Recognition of an excisionase family protein by a minibinder

The surface covered by the binder lies toward the C-terminal end of an excisionase family DNA binding protein from Promicromonospora. It is built from helices and the loops beside them, with nonpolar side chains set among many charged and polar ones. A 75-residue minibinder meets it mainly with its first helix, assisted by a strand and a second helix. All structures and binding outcomes here are computed predictions, not experimental measurements.

Target sequence: MSTIDENTITPSVADLEALTQVSELLAGSGHLSLHTESGDAVDLPEQLRRLLDSATRSLRTGSSVTIVDRARMLTTQEAADILGVSRPTLVKLLETGAMPFTKVNTYRRVAMVDVIAYRAAQRAERQRIVEEAMHNNEMEDLPVSDAARADAVAYVSGKIDEDELVRITRARYGLE

Starting binder: MAREKVYQTSFRSESGERIRLEVYRDGDDYTIEANRPLDDLTRRDRNILMLNLLNFIDRKGGDPELMRAISEAFR

This is the structural model for those sequences.
Amino acid sequence: MSTIDENTITPSVADLEALTQVSELLAGSGHLSLHTESGDAVDLPEQLRRLLDSATRSLRTGSSVTIVDRARMLTTQEAADILGVSRPTLVKLLETGAMPFTKVNTYRRVAMVDVIAYRAAQRAERQRIVEEAMHNNEMEDLPVSDAARADAVAYVSGKIDEDELVRITRARYGLE
Amino acid sequence: MAREKVYQTSFRSESGERIRLEVYRDGDDYTIEANRPLDDLTRRDRNILMLNLLNFIDRKGGDPELMRAISEAFR
Repeated sequence: MSTIDENTITPSVADLEALTQVSELLAGSGHLSLHTESGDAVDLPEQLRRLLDSATRSLRTGSSVTIVDRARMLTTQEAADILGVSRPTLVKLLETGAMPFTKVNTYRRVAMVDVIAYRAAQRAERQRIVEEAMHNNEMEDLPVSDAARADAVAYVSGKIDEDELVRITRARYGLE
Repeated sequence: MAREKVYQTSFRSESGERIRLEVYRDGDDYTIEANRPLDDLTRRDRNILMLNLLNFIDRKGGDPELMRAISEAFR
């Protein structure tokens, strides 16, 4: 559990000139990027640019800044979009206890951090399932086909579930 | 009378129990035998078996009798 003191940034008189220079860069209309000594670079995301701009302005005037994590609460549609599933599928996941949710009046809300954790856990579990199945096929001297490999990739990424795997296989061979 | 085993797989479930499944062919028909009811398997173990069998179907060119037997077993 972090404390507010651990997340509080206090301005230093020694940094005032640097803070002014940073504030001027953030106020400009140009693109900004982060660079490391190893040569790695990434464009500065707009959300982070806004955060830095706000914090730099406060620090420059002598104010301390405290950053407090606030869980972003998602609608069921937003959560479904992150998982790559339909909204009814997401609601079913919530009702079966796949991740915590709260109700605000009649609306369900899910923390973004919980949705991301669920996605990561599902992908890891599905990867392990695919690896076990492919190992079993190798032990039986049954090479995994290109079609089965493509289906496995879609399954691991969450694009398709087990029922869809069966339907795709049936369709591939014209079976109903 | 002389049915032919055309597929087998075995793995250890997360609970430590060994799960075995065999597929037999007798004429035009297929029979699937497992050492546990498929409805009693965890979702993980059931999915491992499903992926294995889908690859086997692919290697058999989508034999419709095999697909039917698998669909009935996993109903």

Mutations are always in the binder, and every residue mentioned with a number above 100 belongs to the target. Each trial is made on the baseline, the best design so far, and compared with it.

The first trial is L51I, in the first helix, where Leu51 packs against the target's Ile129, Val130 and Ala133. The predicted effect on binding is neutral, and the baseline stays. Isoleucine keeps Ala133 and meets Tyr155 in place of the other two, while Asn55 loses a hydrogen bond to the Ser145 backbone. An equally large nonpolar side chain appears to serve.

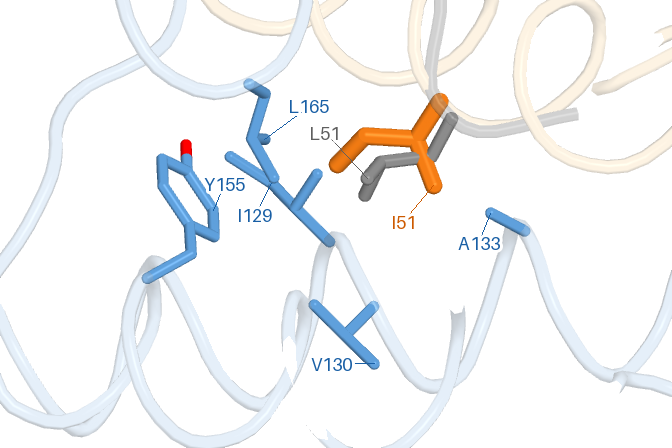
L51I near Ile129, Val130, Ala133 and Tyr155, with the old side chain gray, the new one orange and target residues blue. Throughout, dashed lines are the polar contacts of just the one model drawn; a bond that most other predictions lack is treated as absent in the text.

Next come L54I, D58G and M67N together. Leu54 rests on Leu165 and Thr169, Asp58 hydrogen-bonds to Ser145 and Tyr173, and Met67, in the second helix, lies against Thr169, Arg170 and Leu175. The computed binding call is a loss, and the set is dropped. No reliable complex emerges. Removing hydrogen bonds and nonpolar surface could both matter, but the mutations cannot be separated.

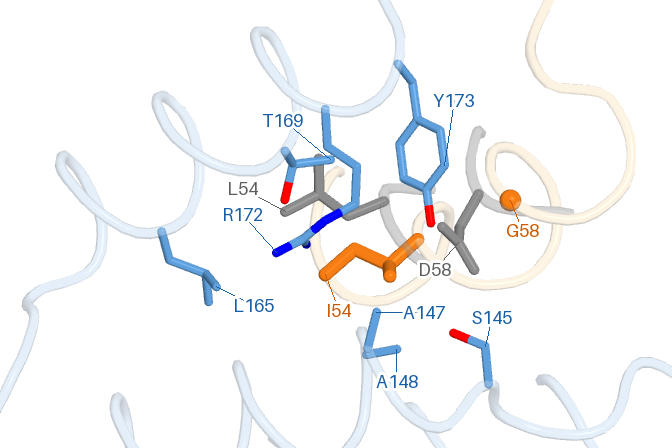
L54I and D58G near Ser145, Leu165, Thr169 and Tyr173.

The third trial combines F11Y, L51K and L54I. The strand residue Phe11 lies against Glu132, while the two leucines contact the Ala133 and Leu165 patches respectively. The combination is predicted to hurt binding greatly and is discarded. The binder's placement becomes uncertain. Burying a lysine charge among nonpolar groups is one plausible cause, though it is not tested alone.

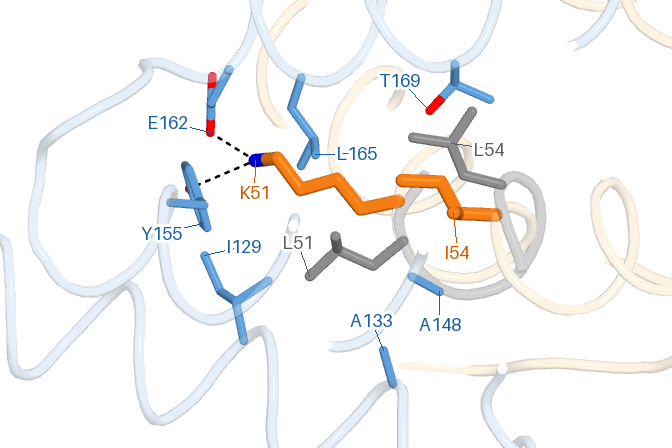
L51K and L54I near Ile129, Ala133, Leu165 and Thr169.

N47S shortens a first-helix residue that packs on Ile129 and Glu162 and hydrogen-bonds to Tyr155 and Glu162. Modelled binding is judged equivalent to the baseline, which stands. Serine retains the Ile129 contact and the bond to Glu162, suggesting that the Tyr155 bond is dispensable.

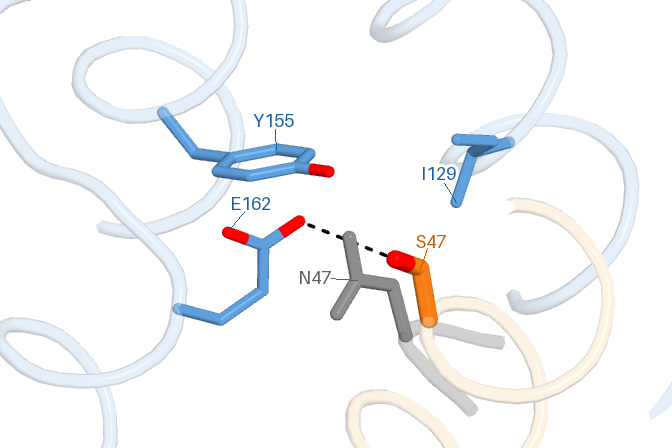
N47S near Ile129, Tyr155 and Glu162.

M50F, N52Y and M67I are tried as a group. Met50 touches Val166, Asn52 touches Ala133, and Met67 spans Thr169, Arg170 and Leu175. The expected effect on affinity is strongly detrimental, so none is kept. The model finds no dependable fit. Two new aromatic rings may crowd the helix face, but no single mutation can be blamed.

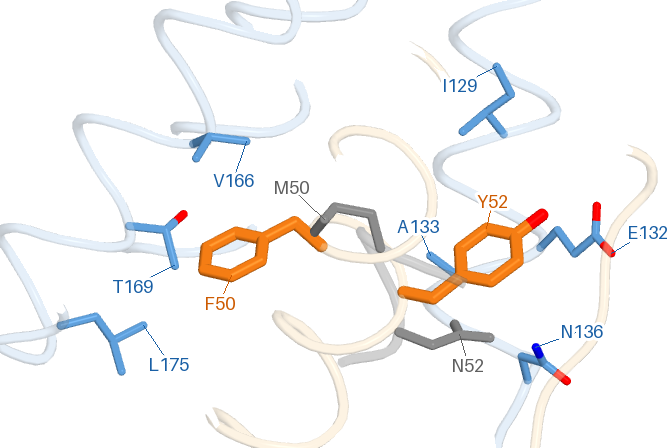
M50F and N52Y near Ala133, Asn136 and Val166.

L54G removes the side chain lying on Leu165 and Thr169. The predicted effect on binding is strongly negative, and leucine stays. There is no trustworthy structure to inspect, but glycine would leave this patch uncovered and tends to destabilize helices.

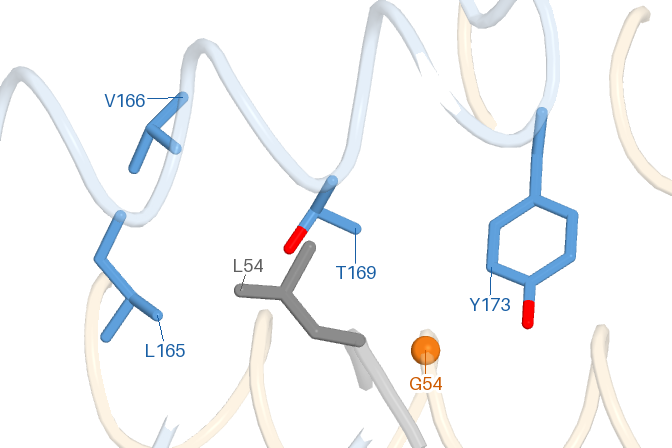
L54G near Leu165, Val166 and Thr169.

L54R puts arginine over the same two target residues. The computed call is a loss, and the baseline holds. The docking is again uncertain. Arginine suits a helix and has a hydrocarbon stem, which may explain why it costs less than glycine, but its charge is probably a poor match for this patch.

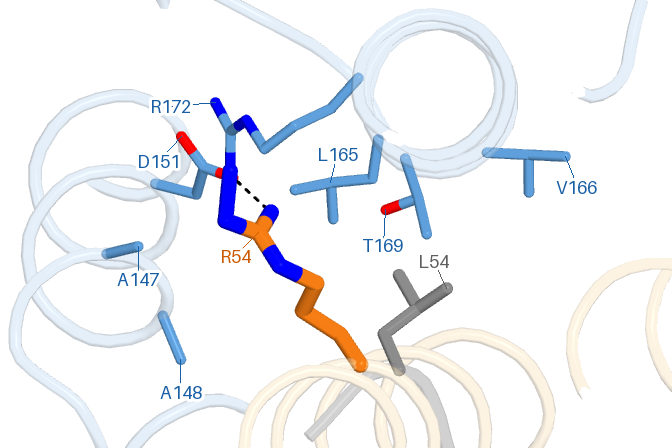
L54R near Leu165, Val166, Thr169 and Arg172.

The next trial joins R44F, N55Q and G62A. Arg44 lies on Ile129, and the loop residue Gly62 grazes Tyr173 and Leu175. Asn55 packs against Asn137 and Ala148 and hydrogen-bonds to the backbone of Pro143 and Ser145. The trio is predicted to hurt binding and is set aside. No binding mode is well defined. A longer amide could miss those backbone groups, although either companion might be responsible.

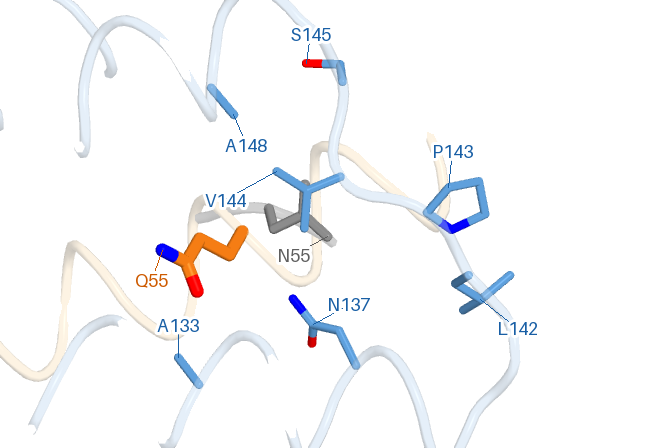
N55Q near Asn137, Pro143, Ser145 and Ala148.

R44G takes away the arginine resting on Ile129. Modelled binding is judged equivalent, leaving the baseline unchanged. Glycine only brushes Glu125, Arg128 and Ile129. The binder's Glu14 gains contact with Arg128, while several interactions lapse, including the salt bridge from Arg43 to Glu162. The side chain at 44 seems to contribute little here.

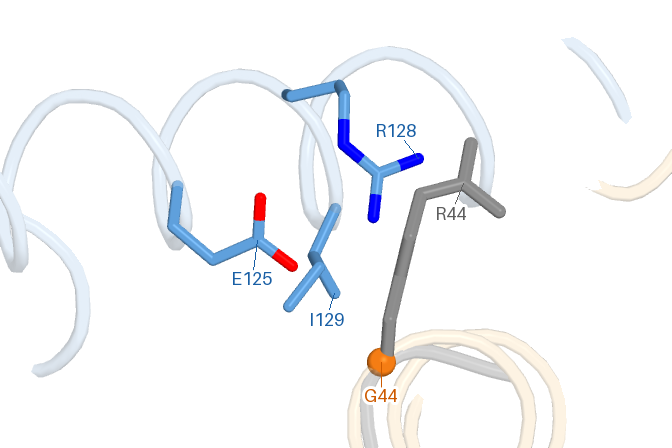
R44G near Glu125, Arg128 and Ile129.

P64R alters the second helix, where proline makes only glancing contact with Leu175. The expected effect on affinity is strongly beneficial, and this variant becomes the baseline. Arginine packs on Leu175 and hydrogen-bonds to the backbone of Gly174 and Leu175. Its reach and hydrogen-bond donors probably secure the target's tail, outweighing the loss of Phe56 packing on Leu142 and of the bond from Asp58 to Ser145.

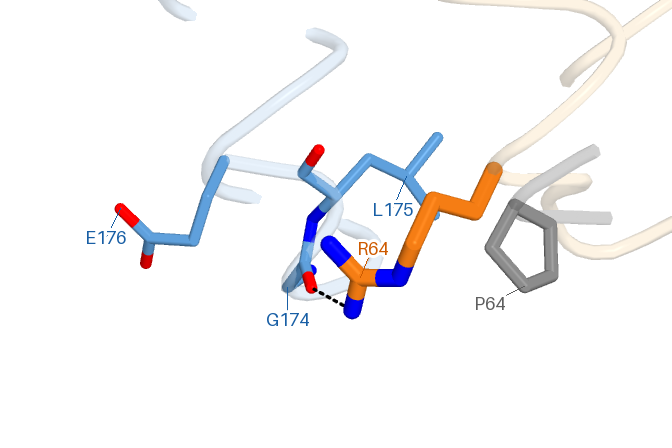
P64R near Gly174, Leu175 and Glu176.

F11M replaces the ring beside Glu132 with a flexible chain. The predicted effect on binding is neutral, and phenylalanine is retained. Methionine hardly reaches Glu132 and Asn136, while Asn55 gains a bond to the Pro143 backbone. Close packing at this polar edge appears optional.

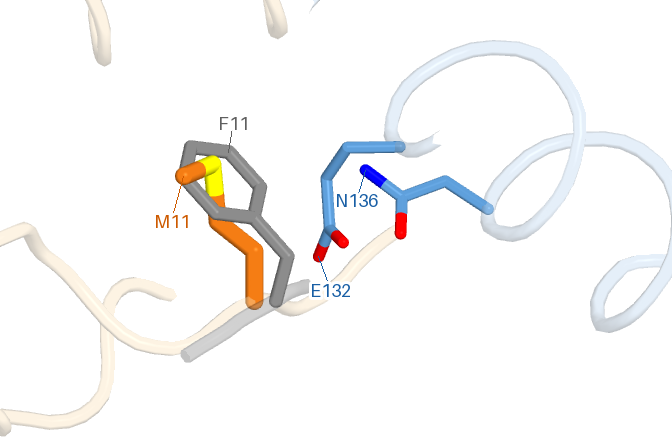
F11M near Glu132 and Asn136.

L51V trims the leucine contacting Ile129, Val130 and Ala133. The computed call is a large loss, so leucine remains. Valine reaches only Ala133, and the binder's Ile57 leaves Tyr173. New hydrogen bonds from Tyr7 to Asn137 and from Asp58 to Ser145 do not compensate. Since the similarly branched isoleucine is tolerated, the likely problem is insufficient size.

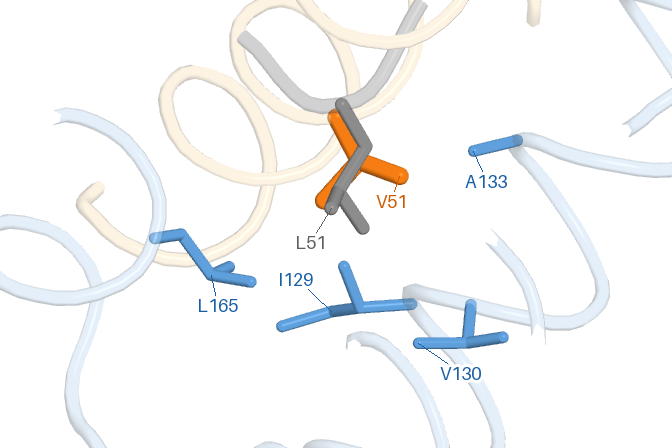
L51V near Ile129, Val130 and Ala133.

N47Q lengthens the amide that sits among Ile129, Tyr155 and Glu162. The change is predicted to help binding and joins P64R in the baseline. Glutamine packs on Ile129 and Glu162 but shows neither of asparagine's hydrogen bonds in this model. The contacts do not explain the gain, though glutamine's greater preference for helices might contribute.

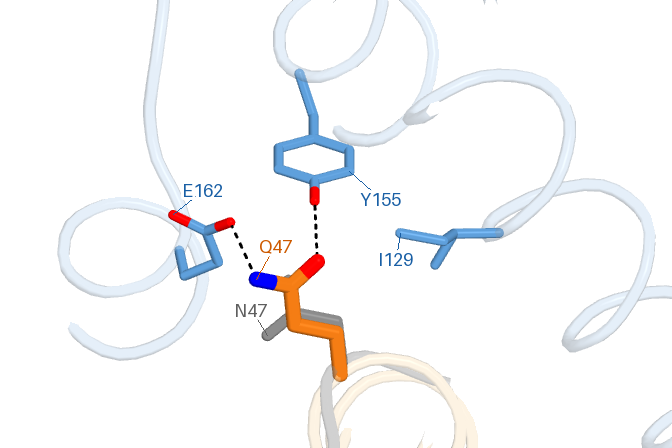
N47Q near Ile129, Tyr155 and Glu162.

D58E extends an aspartate that now forms a salt bridge with Arg172 and both packs on and hydrogen-bonds to Tyr173. Modelled binding is judged worse, and aspartate stays. Glutamate preserves these interactions and adds packing on Arg172, but brings its charge close to the target's Asp151. That repulsion, along with Ile57 losing Tyr173, may account for the result.

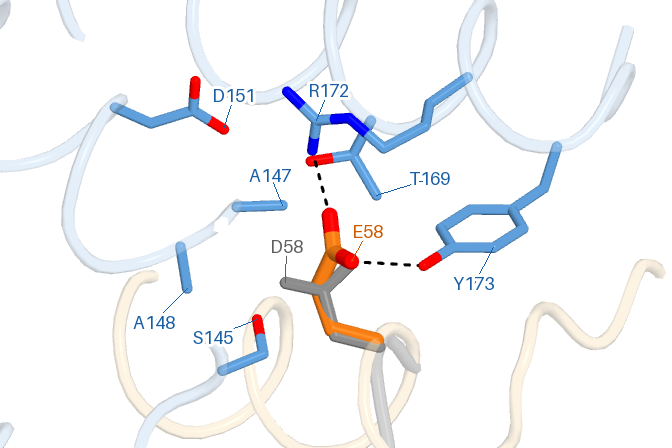
D58E near Asp151, Arg172 and Tyr173.

L51I returns on the current baseline, where leucine still meets Ile129, Val130 and Ala133. No appreciable effect on affinity is expected, and it is not adopted. Isoleucine packs only on Ala133, Asp58 regains Ser145, and Ile57 loses Tyr173. These contacts resemble valine's and so do not explain the difference, leaving side-chain volume as a tentative reason.

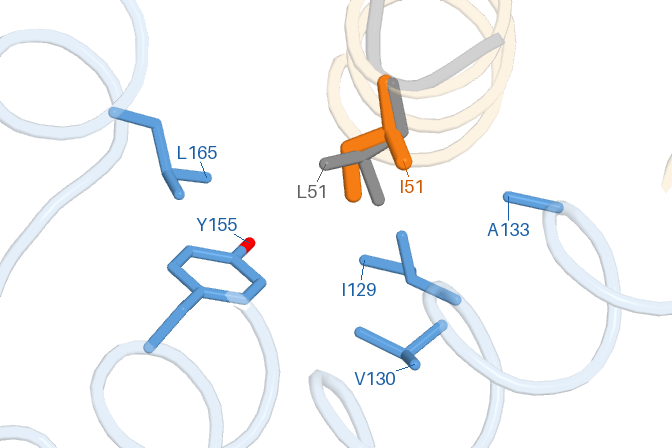
L51I near Ile129, Val130, Ala133 and Leu165.

I48E places an acid where isoleucine lies across Ile129, Glu132 and Ala133. The predicted effect on binding is strongly negative, and the mutation is rejected. The complex cannot be modelled with confidence. Glutamate would probably sacrifice nonpolar packing while setting a negative charge beside Glu132.

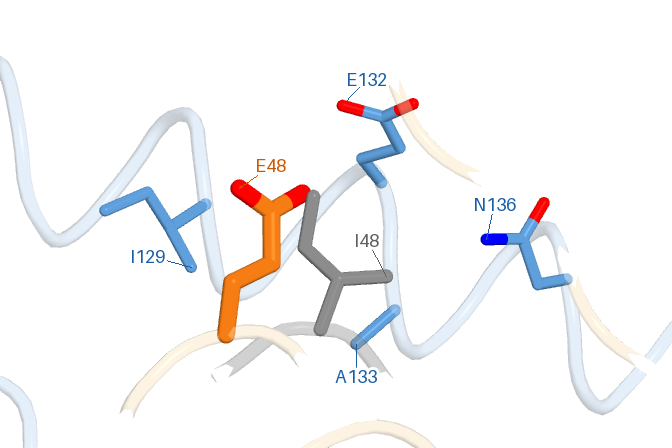
I48E near Ile129, Glu132 and Ala133.

N52Q, L54M and I57H come together in the first helix. Asn52 touches Ala133, Leu54 now covers Leu165, Val166 and Thr169, and Ile57 meets Thr169 and Tyr173. The computed call is a gain, and all three enter the baseline. Met54 and His57 keep their predecessors' partners. Gln52 adds packing on Asn136 and Asn137, bonding to the former and, through its own backbone, to the latter. Elsewhere, Tyr7 bonds to Asn137 and Arg44 pairs with Glu125, while Asn55 loses contacts with Asn137 and Leu142. The added polar interactions may help, but credit belongs to the set.

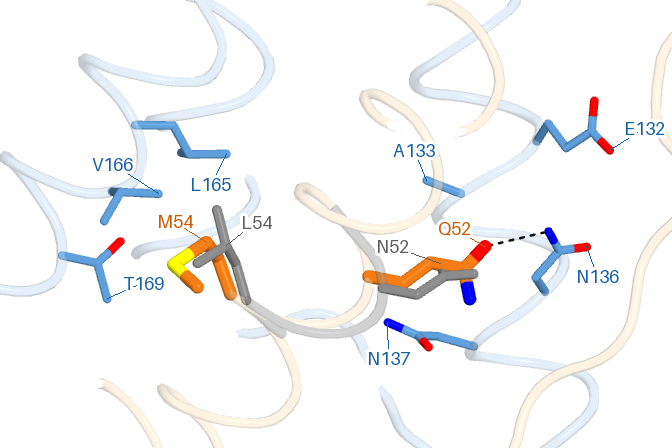
N52Q and L54M near Asn136, Asn137, Leu165 and Thr169.

M50L exchanges the methionine on Val166 for leucine. The change is predicted to be neutral for binding, and the baseline stands. Leucine keeps Val166 and also touches Glu162, suggesting that either nonpolar side chain covers this spot adequately.

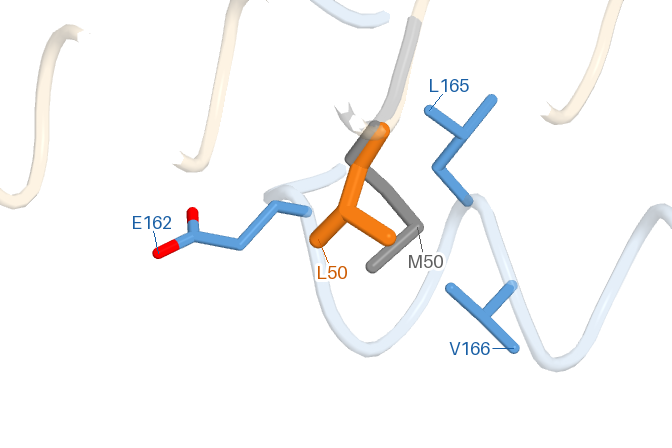
M50L near Glu162, Leu165 and Val166.

The best design overall carries N47Q, N52Q, L54M, I57H and P64R. It is predicted to bind far better than the starting design, with a confidently modelled interface in which Gln47 does hydrogen-bond to Tyr155 and Glu162.

Final binder: MAREKVYQTSFRSESGERIRLEVYRDGDDYTIEANRPLDDLTRRDRQILMLQLMNFHDRKGGDRELMRAISEAFR

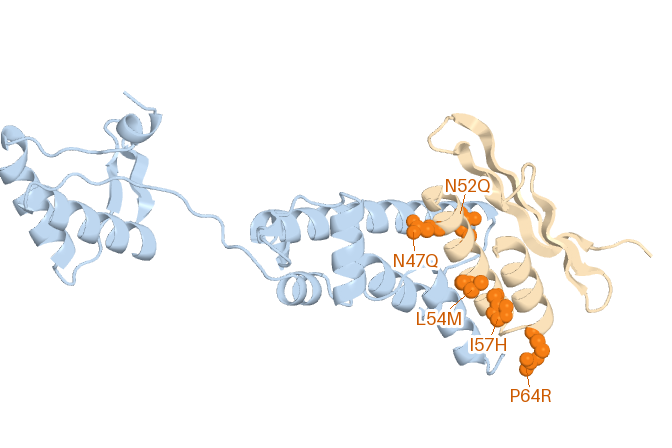
The final complex, with the target pale blue, the binder pale orange and side chains that differ from the start shown as orange spheres.

For this target, the predictions favor a nonpolar stripe along the binder's first helix: isoleucine at 48 over Ile129 and Ala133, leucine or isoleucine at 51 by Ala133, leucine or methionine at 54 over Leu165 and Thr169, and methionine or leucine at 50. Around it they favor polar side chains of suitable length, namely glutamine at 47, aspartate at 58 toward Arg172 and Tyr173, and especially arginine at 64 to reach the backbone of the target's tail. Gln52, Met54 and His57 are supported only as a group, and positions 11 and 44 appear tolerant. The predictions argue against shrinking 51 or 54, putting charge at 48 or 54, and extending the acid at 58 toward Asp151.